# A nanobody against a polymerase beta nucleotidyltransferase domain-containing protein

An aspartate stands out on a largely hydrophobic strand of our target, a polymerase beta nucleotidyltransferase domain-containing protein. A second aspartate follows along the same strand, and aromatic side chains from nearby helices flank it.

Target sequence: MSKRDKEIIARCAKKYRVSSIYLFGSSLDKNVYNDIDLAVRGIKPEVFFKFYGELLRNLSKPVDLVDLSNKSLFNQIIEEQGVRIYG

Starting nanobody: EVQLVESGGGVVQPGGSLRLSCAASGSTIGNSPVYWYRQAAGIERELIATISSYGQRKYVDSVKGRFTISRDNSENTMYLQMNSLRAEDTGLYYCAAYLRGGGERRLYWGQGTLVTVSS

Folding the sequences together gives this model.
């Protein structure tokens, strides 16, 4: 993931007062996948779509955003295997 | 050729329902993230509903509890079920999805379908 994309993510996370962000899935590999898979914790529901929309507009690659506030097996795996890139 | 085509818009009374469809051709939706946006006159296009590639559905507060996003991979189509429609829901509704065209995933947009809620 590029330095510019990391800087954009951090700026947006601060703007929307997000607690933490994890990079996960195919984003952790250097393979042919061209996606930025992010998981967010500690975001207010009323700003989730403003945050996501800003990432979609400004990041260089497709963005898939998952909200960790819901308990699920996927979310547990993300926190165990993901890389925290903010917070 | 890769396309998204919306349908199902129309004129409806307040309290009514519409189901919007968005069919993909030339590529498959699969597990890709899918989106519905709307644009009212004089306002920027806003994201209102999404399904992540991991199945998490999210809605903007103004439509939560009234709208349901879904997809049917066997029909390569996503949907927006809109219930309890209000005048402020009037606008152009766009679907968007990441689809593979020419080997790369890119965000494709439909052309929009008009929803008019009037008494």
């Amino acid at each position: 993931m590029s330095k510019r994309d990391k800087e954009i993510i951090a700026r947006c996370a601060k703007k929307y007062r997000v607690s933490s962000i994890y990079l996960f899935g195919s984003s952790l590999d250097k393979n042919v996948y061209n996606d930025i898979d992010l998981a967010v914790r500690g975001i207010k529901p009323e700003v989730f779509f403003k945050f996501y929309g800003e990432l979609l507009r400004n990041l260089s690659k497709p963005v898939d955003l998952v909200d960790l506030s819901n308990k699920s097996l996927f979310n547990q795996i993300i926190e165990e295997q993901g890389v925290r890139i903010y917070g | 050729e890769v396309q998204l085509v919306e349908s199902g818009g129309g004129v409806v009374q307040p309290g009514g329902s519409l189901r919007l469809s968005c069919a993909a051709s030339g590529s498959t939706i699969g597990n890709s993230p899918v989106y519905w946006y709307r644009q009212a006159a004089g306002i920027e296009r806003e994201l209102i509903a999404t399904i992540s590639s991991y199945g998490q559905r999210k809605y903007v507060d103004s439509v939560k509890g009234r709208f349901t996003i879904s997809r049917d991979n066997s029909e390569n189509t996503m949907y927006l079920q809109m219930n309890s429609l209000r005048a402020e829901d009037t606008g152009l509704y766009y679907c968007a999805a990441y689809l593979r065209g020419g080997g790369e995933r890119r965000l494709y947009w439909g052309q929009g379908t008009l929803v008019t809620v009037s008494s």

Numbering runs sequentially along each chain and follows no antibody scheme. All structures and effects here are computed rather than measured, each effect coming from a comparison of predicted interfaces.

The first aspartate is target D64, which meets binder P33 and S53, and the second is D67, which meets binder Q56 and K58. Each variant is made from, and compared with, the best design so far, called the template.

## Variant 1: Y54W

Y54W, in CDR2, weakens predicted binding. The template's tyrosine lies against target F24, D64, V66 and F74. The variant has no reliable modelled pose, so its contacts are unknown, though the larger ring system may be too bulky for this space. The starting design remains the template.

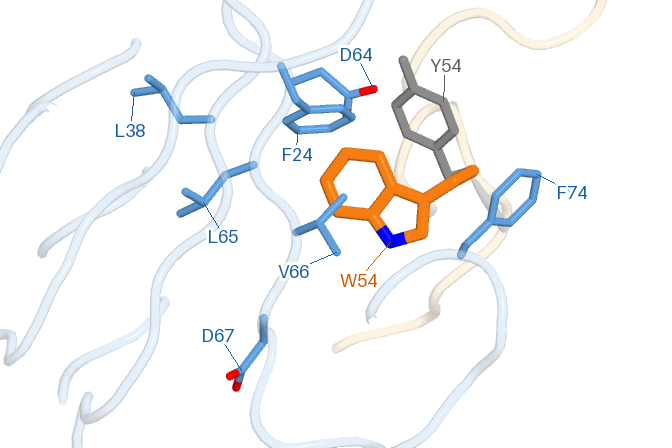
Y54W laid onto the template's pose, with the old side chain gray, the new one orange, and target residues including F24, V66 and F74 blue. Only one of the repeated predictions is pictured each time, with dashes for its possible hydrogen bonds; the description keeps to bonds found in a majority of the models.

## Variant 2: S52Y

With S52Y in CDR2, predicted binding is much weaker. The small serine only grazes D64, L65 and V66 of the target strand, and the tyrosine variant cannot be placed with confidence. A position with little contact may still have little room to spare. The serine stays.

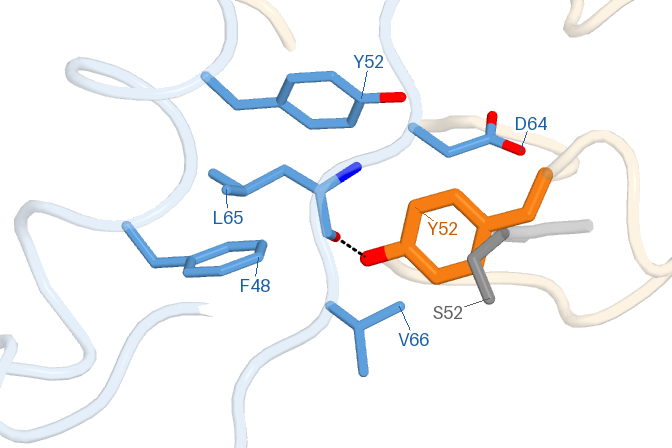
S52Y beside target F48, Y52, D64, L65 and V66.

## Variant 3: Y35F

Y35F, in CDR1, strengthens predicted binding. Binder Y35 rests against target Y52 and L56 and forms hydrogen bonds to that same Y52 and the backbone of target V63. Phenylalanine keeps the packing but, lacking a hydroxyl, gives up both bonds.

Elsewhere, binder Y98 now bonds to the V63 backbone, and binder D61 no longer sits near the like charge of target E46. These shifts may outweigh the lost bonds. This variant becomes the template.

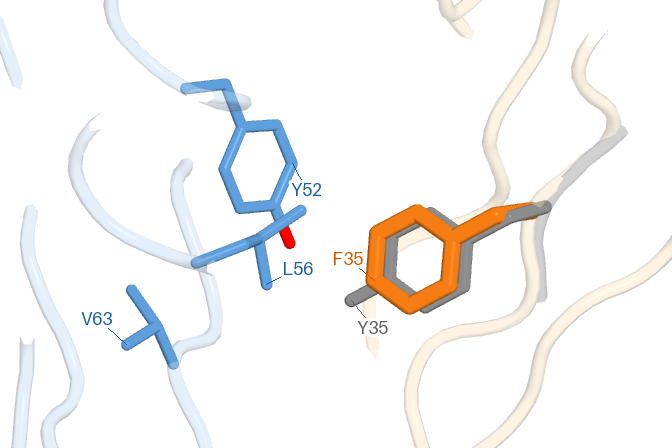
Y35F with target Y52, L56 and V63.

## Variant 4: K58I

Predicted binding is weaker after K58I in CDR2. Lysine does two jobs here: its hydrocarbon stem lies against target F48 and F49, and its charged tip forms a salt bridge with target D67. Isoleucine keeps only the aromatic contacts, so the missing salt bridge is the likely cost. The template keeps K58.

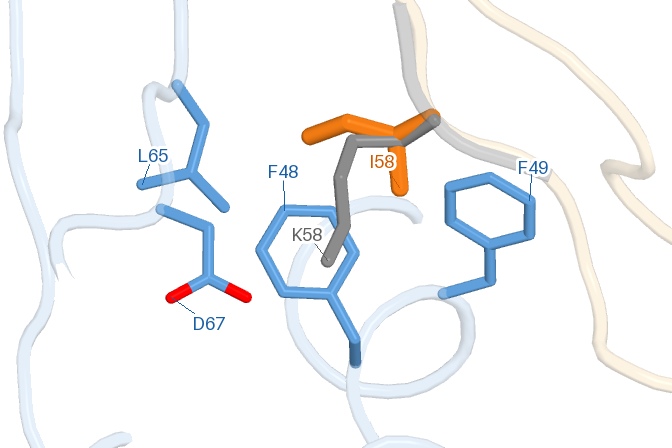
K58I among target F48, F49, L65 and D67.

## Variant 5: Q56N

Shortening a CDR2 side chain by Q56N gives weaker predicted binding. Glutamine lies along target V66 and D67 and donates a hydrogen bond to the D67 backbone. Asparagine offers the same amide on a stem one carbon shorter and makes no lasting contact, apparently falling short of the strand. The substitution is dropped.

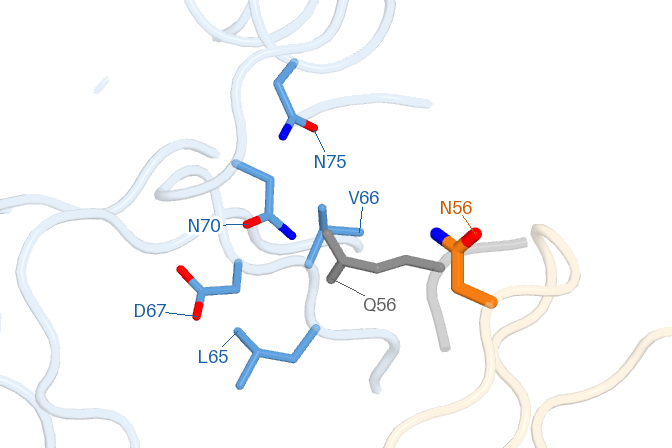
Q56N near target V66, D67 and N70.

## Variant 6: L107M

The CDR3 substitution L107M makes predicted binding stronger. Leucine has no consistent contact with the target, while methionine just brushes target L56. Its longer, more flexible chain may reach the edge of that hydrophobic surface, but so light a touch does not really explain the gain. M107 joins F35 in the template.

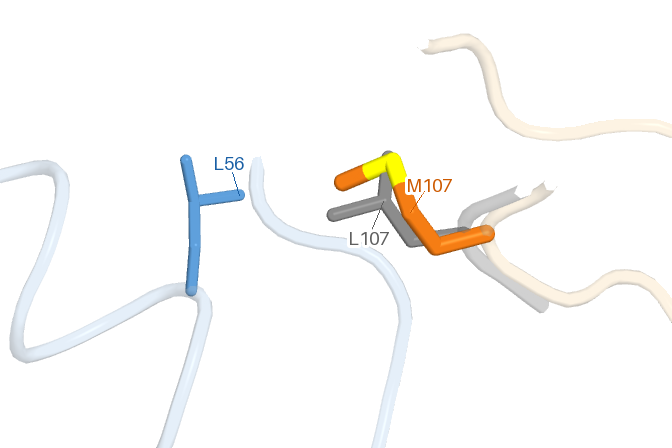
L107M next to target L56.

## Variant 7: Y54V and R105K

Together, Y54V in CDR2 and R105K in CDR3 yield stronger predicted binding. In the current template, Y54 contacts target F24 and F74, whereas the compact valine settles against target V66 and F74. Binder K105 reproduces both of the arginine's interactions, a salt bridge with target D35 and contact with target P62.

The visible change is at position 54, where valine may fit the hydrophobic patch more neatly. Neither substitution is tested alone, however, so the credit belongs to the pair. Both enter the template.

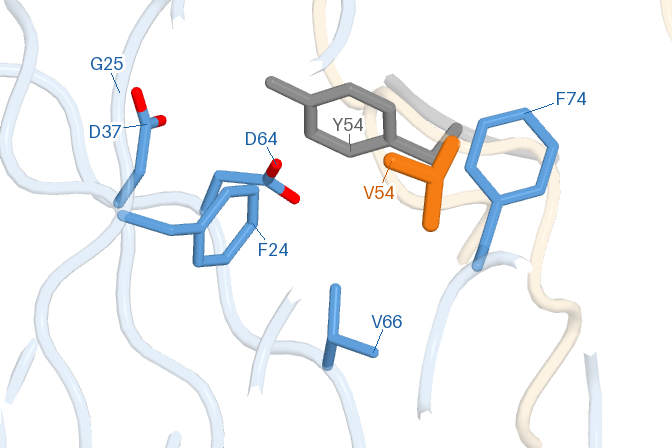
Y54V with target residues including F24, V66 and F74.

## Variant 8: F35N and S52G

Combining F35N in CDR1 with S52G in CDR2 leaves predicted binding far weaker. In the template, F35 presses against target Y52 and L56, and binder S52 skims the strand. No trustworthy pose emerges for the variant. Asparagine removes an aromatic surface and glycine may loosen the loop, but their effects cannot be separated. Neither is kept.

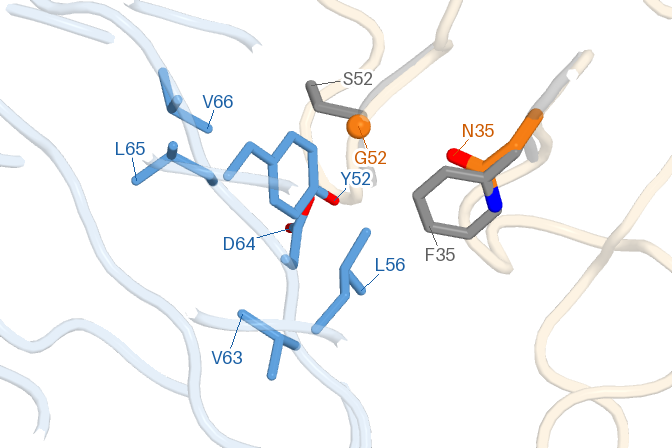
F35N and S52G laid onto the template's pose, with target Y52, L56 and V63 through V66.

## Variant 9: Q56E

Q56E results in weaker predicted binding. Glutamate preserves the modelled contacts with target V66 and D67, including the backbone hydrogen bond, and even adds a bond to target N70. The contacts alone therefore do not account for the loss. A plausible cause is the new negative charge beside acidic D67, a reminder that an extra hydrogen bond need not be a net gain. Q56 stays.

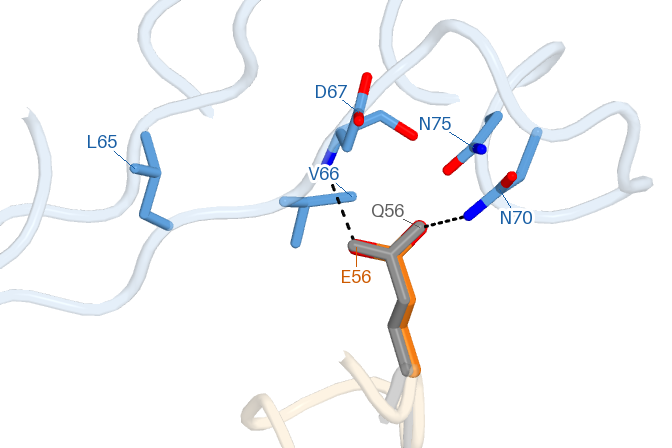
Q56E alongside target V66, D67 and N70.

## Variant 10: P33L and K58L

Predicted binding becomes much weaker when P33L in CDR1 accompanies K58L in CDR2. The template's proline sits against target D64, and its lysine spans target F48, F49 and D67. The variant's placement is too uncertain to read contacts from. Leucine cannot form the D67 salt bridge, and replacing proline may also reshape CDR1, so either could contribute. The template is unchanged.

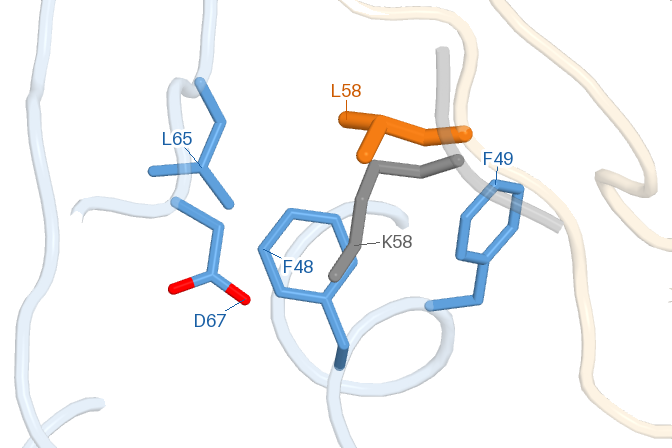
K58L with target F48, F49, L65 and D67.

## Variant 11: F35K

Introducing a charge with F35K weakens predicted binding. Lysine still reaches target Y52 and L56, but two CDR3 contacts disappear: binder Y98 with target L56, and binder K105 with target P62. A flexible, charged chain probably suits this nonpolar patch less well than a flat ring and gives its neighbors less support. F35 is retained.

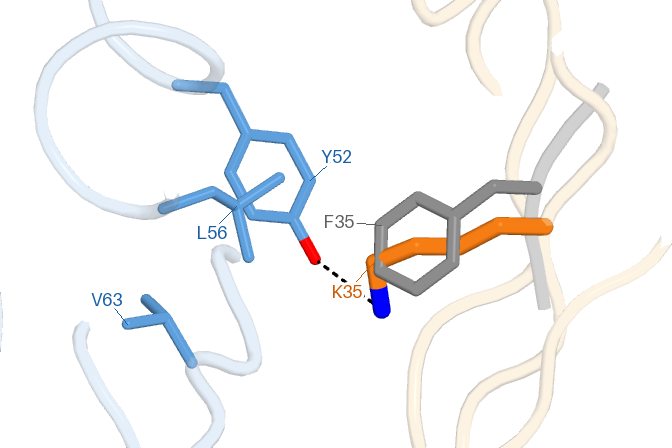
F35K facing target Y52, L56 and V63.

## Variant 12: S53R

S53R, in CDR2, leaves predicted binding about the same. Serine forms hydrogen bonds to target D64 through both its backbone and its hydroxyl. Arginine keeps the backbone bond, lies against D64 and makes a salt bridge with target D37. The new interactions seem to offset the lost hydroxyl bond, and the template continues with serine.

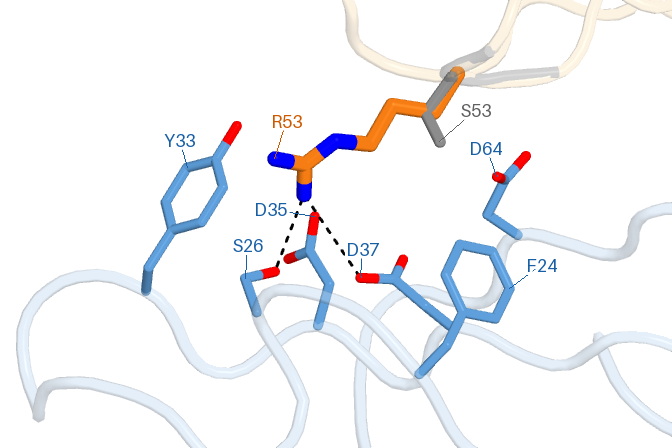
S53R among target residues including D35, D37 and D64.

## Variant 13: S52F and Y59W

The CDR2 pair S52F and Y59W makes predicted binding far weaker. Where serine only skimmed the strand, binder F52 pushes against target F48, Y52, D64 and L65, while binder T50 loses its contact with target Y52. At position 59, tryptophan touches target F49 as faintly as tyrosine does. The new phenyl ring may disturb existing packing, but a cost from W59 cannot be excluded. Both are discarded.

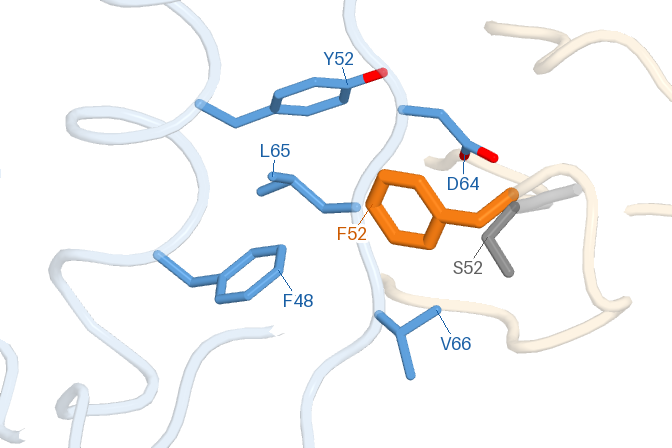
S52F with target F48, Y52, D64, L65 and V66.

## Variant 14: S53Y and Y98L

With S53Y in CDR2 and Y98L in CDR3, predicted binding is much weaker. The template's S53 bonds to target D64, and its Y98 lies against target L56 and P62 while bonding to the V63 backbone. The variant has no dependable pose. Altering two hydrogen-bonding side chains at once may loosen the hold on the strand, and neither substitution is carried forward.

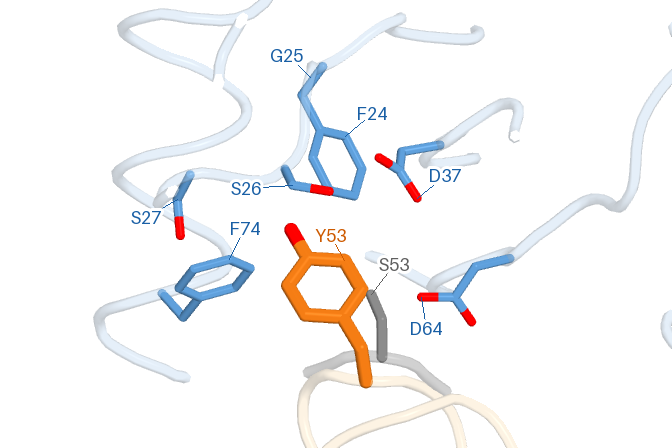
S53Y near target residues including F24, D37 and D64.

## Variant 15: S52F

On its own, S52F gives weaker predicted binding. The serine's light touch on the strand is replaced by packing against target F48, Y52 and L65, and binder T50 again loses target Y52. That loss thus follows from S52F itself, and crowding would also fit the S52Y result. The larger drop in variant 13 suggests that Y59W adds a penalty in that pairing. The template keeps S52.

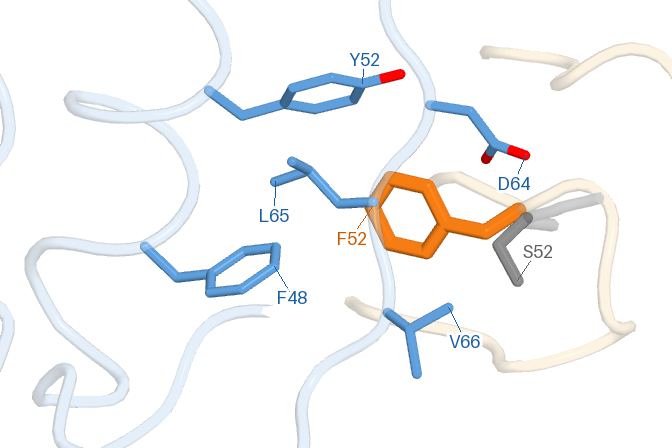
S52F beside target F48, Y52 and L65.

## Variant 16: K58M

Predicted binding weakens with K58M. Methionine resembles the unbranched stem of lysine and still lies against target F48 and F49, but it loses both the packing and the salt bridge with target D67. As with isoleucine, hydrophobic contact alone appears unable to replace the charge pair. K58 remains.

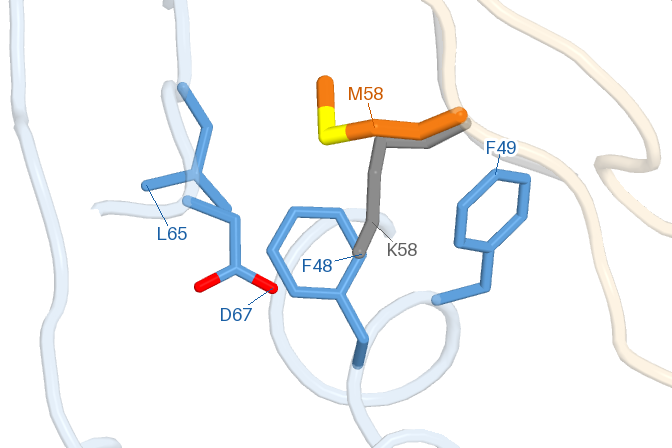
K58M next to target F48, F49 and D67.

## Variant 17: S53Y

Taken alone, S53Y makes predicted binding weaker. Tyrosine retains the backbone hydrogen bond to target D64 and leans on that residue, and binder V54 gains contact with target F24. The serine's side-chain bond is gone, however, and unlike arginine, tyrosine brings no salt bridge that might compensate. The steeper fall in variant 14 hints that Y98L carries a further cost there. S53 stays.

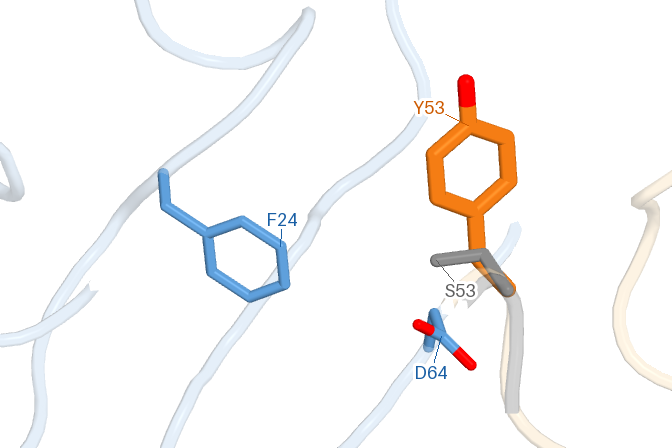
S53Y with target F24 and D64.

## Variant 18: Q56Y and Y59T

Q56Y and Y59T, both in CDR2, produce far weaker predicted binding. Binder Y56 still covers target V66 and D67 but lacks the glutamine's hydrogen bond to the D67 backbone. T59, like the tyrosine it replaces, hardly meets target F49. Meanwhile binder V54 loses target V66, and binder D61 gains contact with target P45. A poorer fit along the strand is a reasonable explanation, though neither substitution is isolated. The template stands.

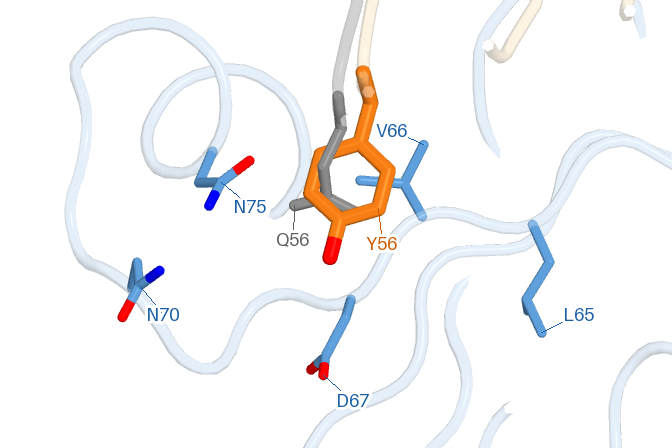
Q56Y near target V66, D67, N70 and N75.

## The final design

The best design is variant 7, which carries Y35F, Y54V, R105K and L107M. Its predicted binding is much stronger than that of the starting nanobody, and its interface is modelled with moderate confidence.

Final sequence: EVQLVESGGGVVQPGGSLRLSCAASGSTIGNSPVFWYRQAAGIERELIATISSVGQRKYVDSVKGRFTISRDNSENTMYLQMNSLRAEDTGLYYCAAYLRGGGEKRMYWGQGTLVTVSS

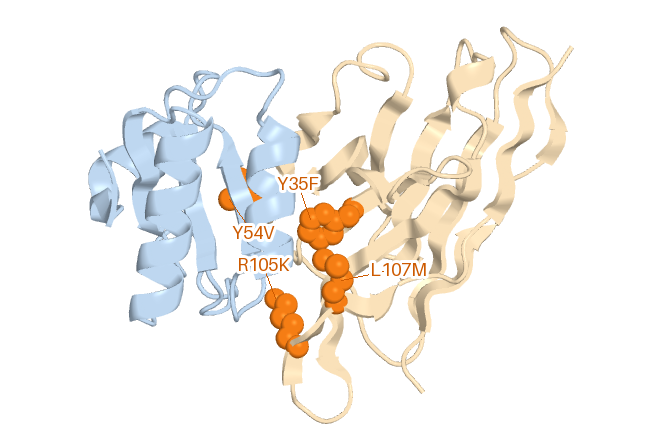
The whole final complex, with the target pale blue, the binder pale orange, and side chains that differ from the start as orange spheres.

## What this target wants from a binder

Along the target strand, the predictions favor well-placed polar groups. Binder S53 bonds to target D64, with arginine an even trade, and binder P33 rests on the same aspartate. Position 56 does best with the reach and neutral amide of glutamine. Position 58 favors lysine, which pairs with target D67 while covering F48 and F49. In CDR3, Y98 bonds to the backbone of target V63, and a positive side chain at 105 meets target D35.

Around the strand, the predictions favor hydrophobic side chains of fitting size: phenylalanine at 35 against target Y52 and L56, methionine nearby at 107, and valine at 54, tested only alongside K105, against target V66 and F74. Binder L47, T50 and V60 add cover for target F49.

The predictions argue against aromatic rings at binder position 52, tyrosine at 53, tryptophan at 54, lysine at 35, a shorter or acidic side chain at 56, and an uncharged one at 58.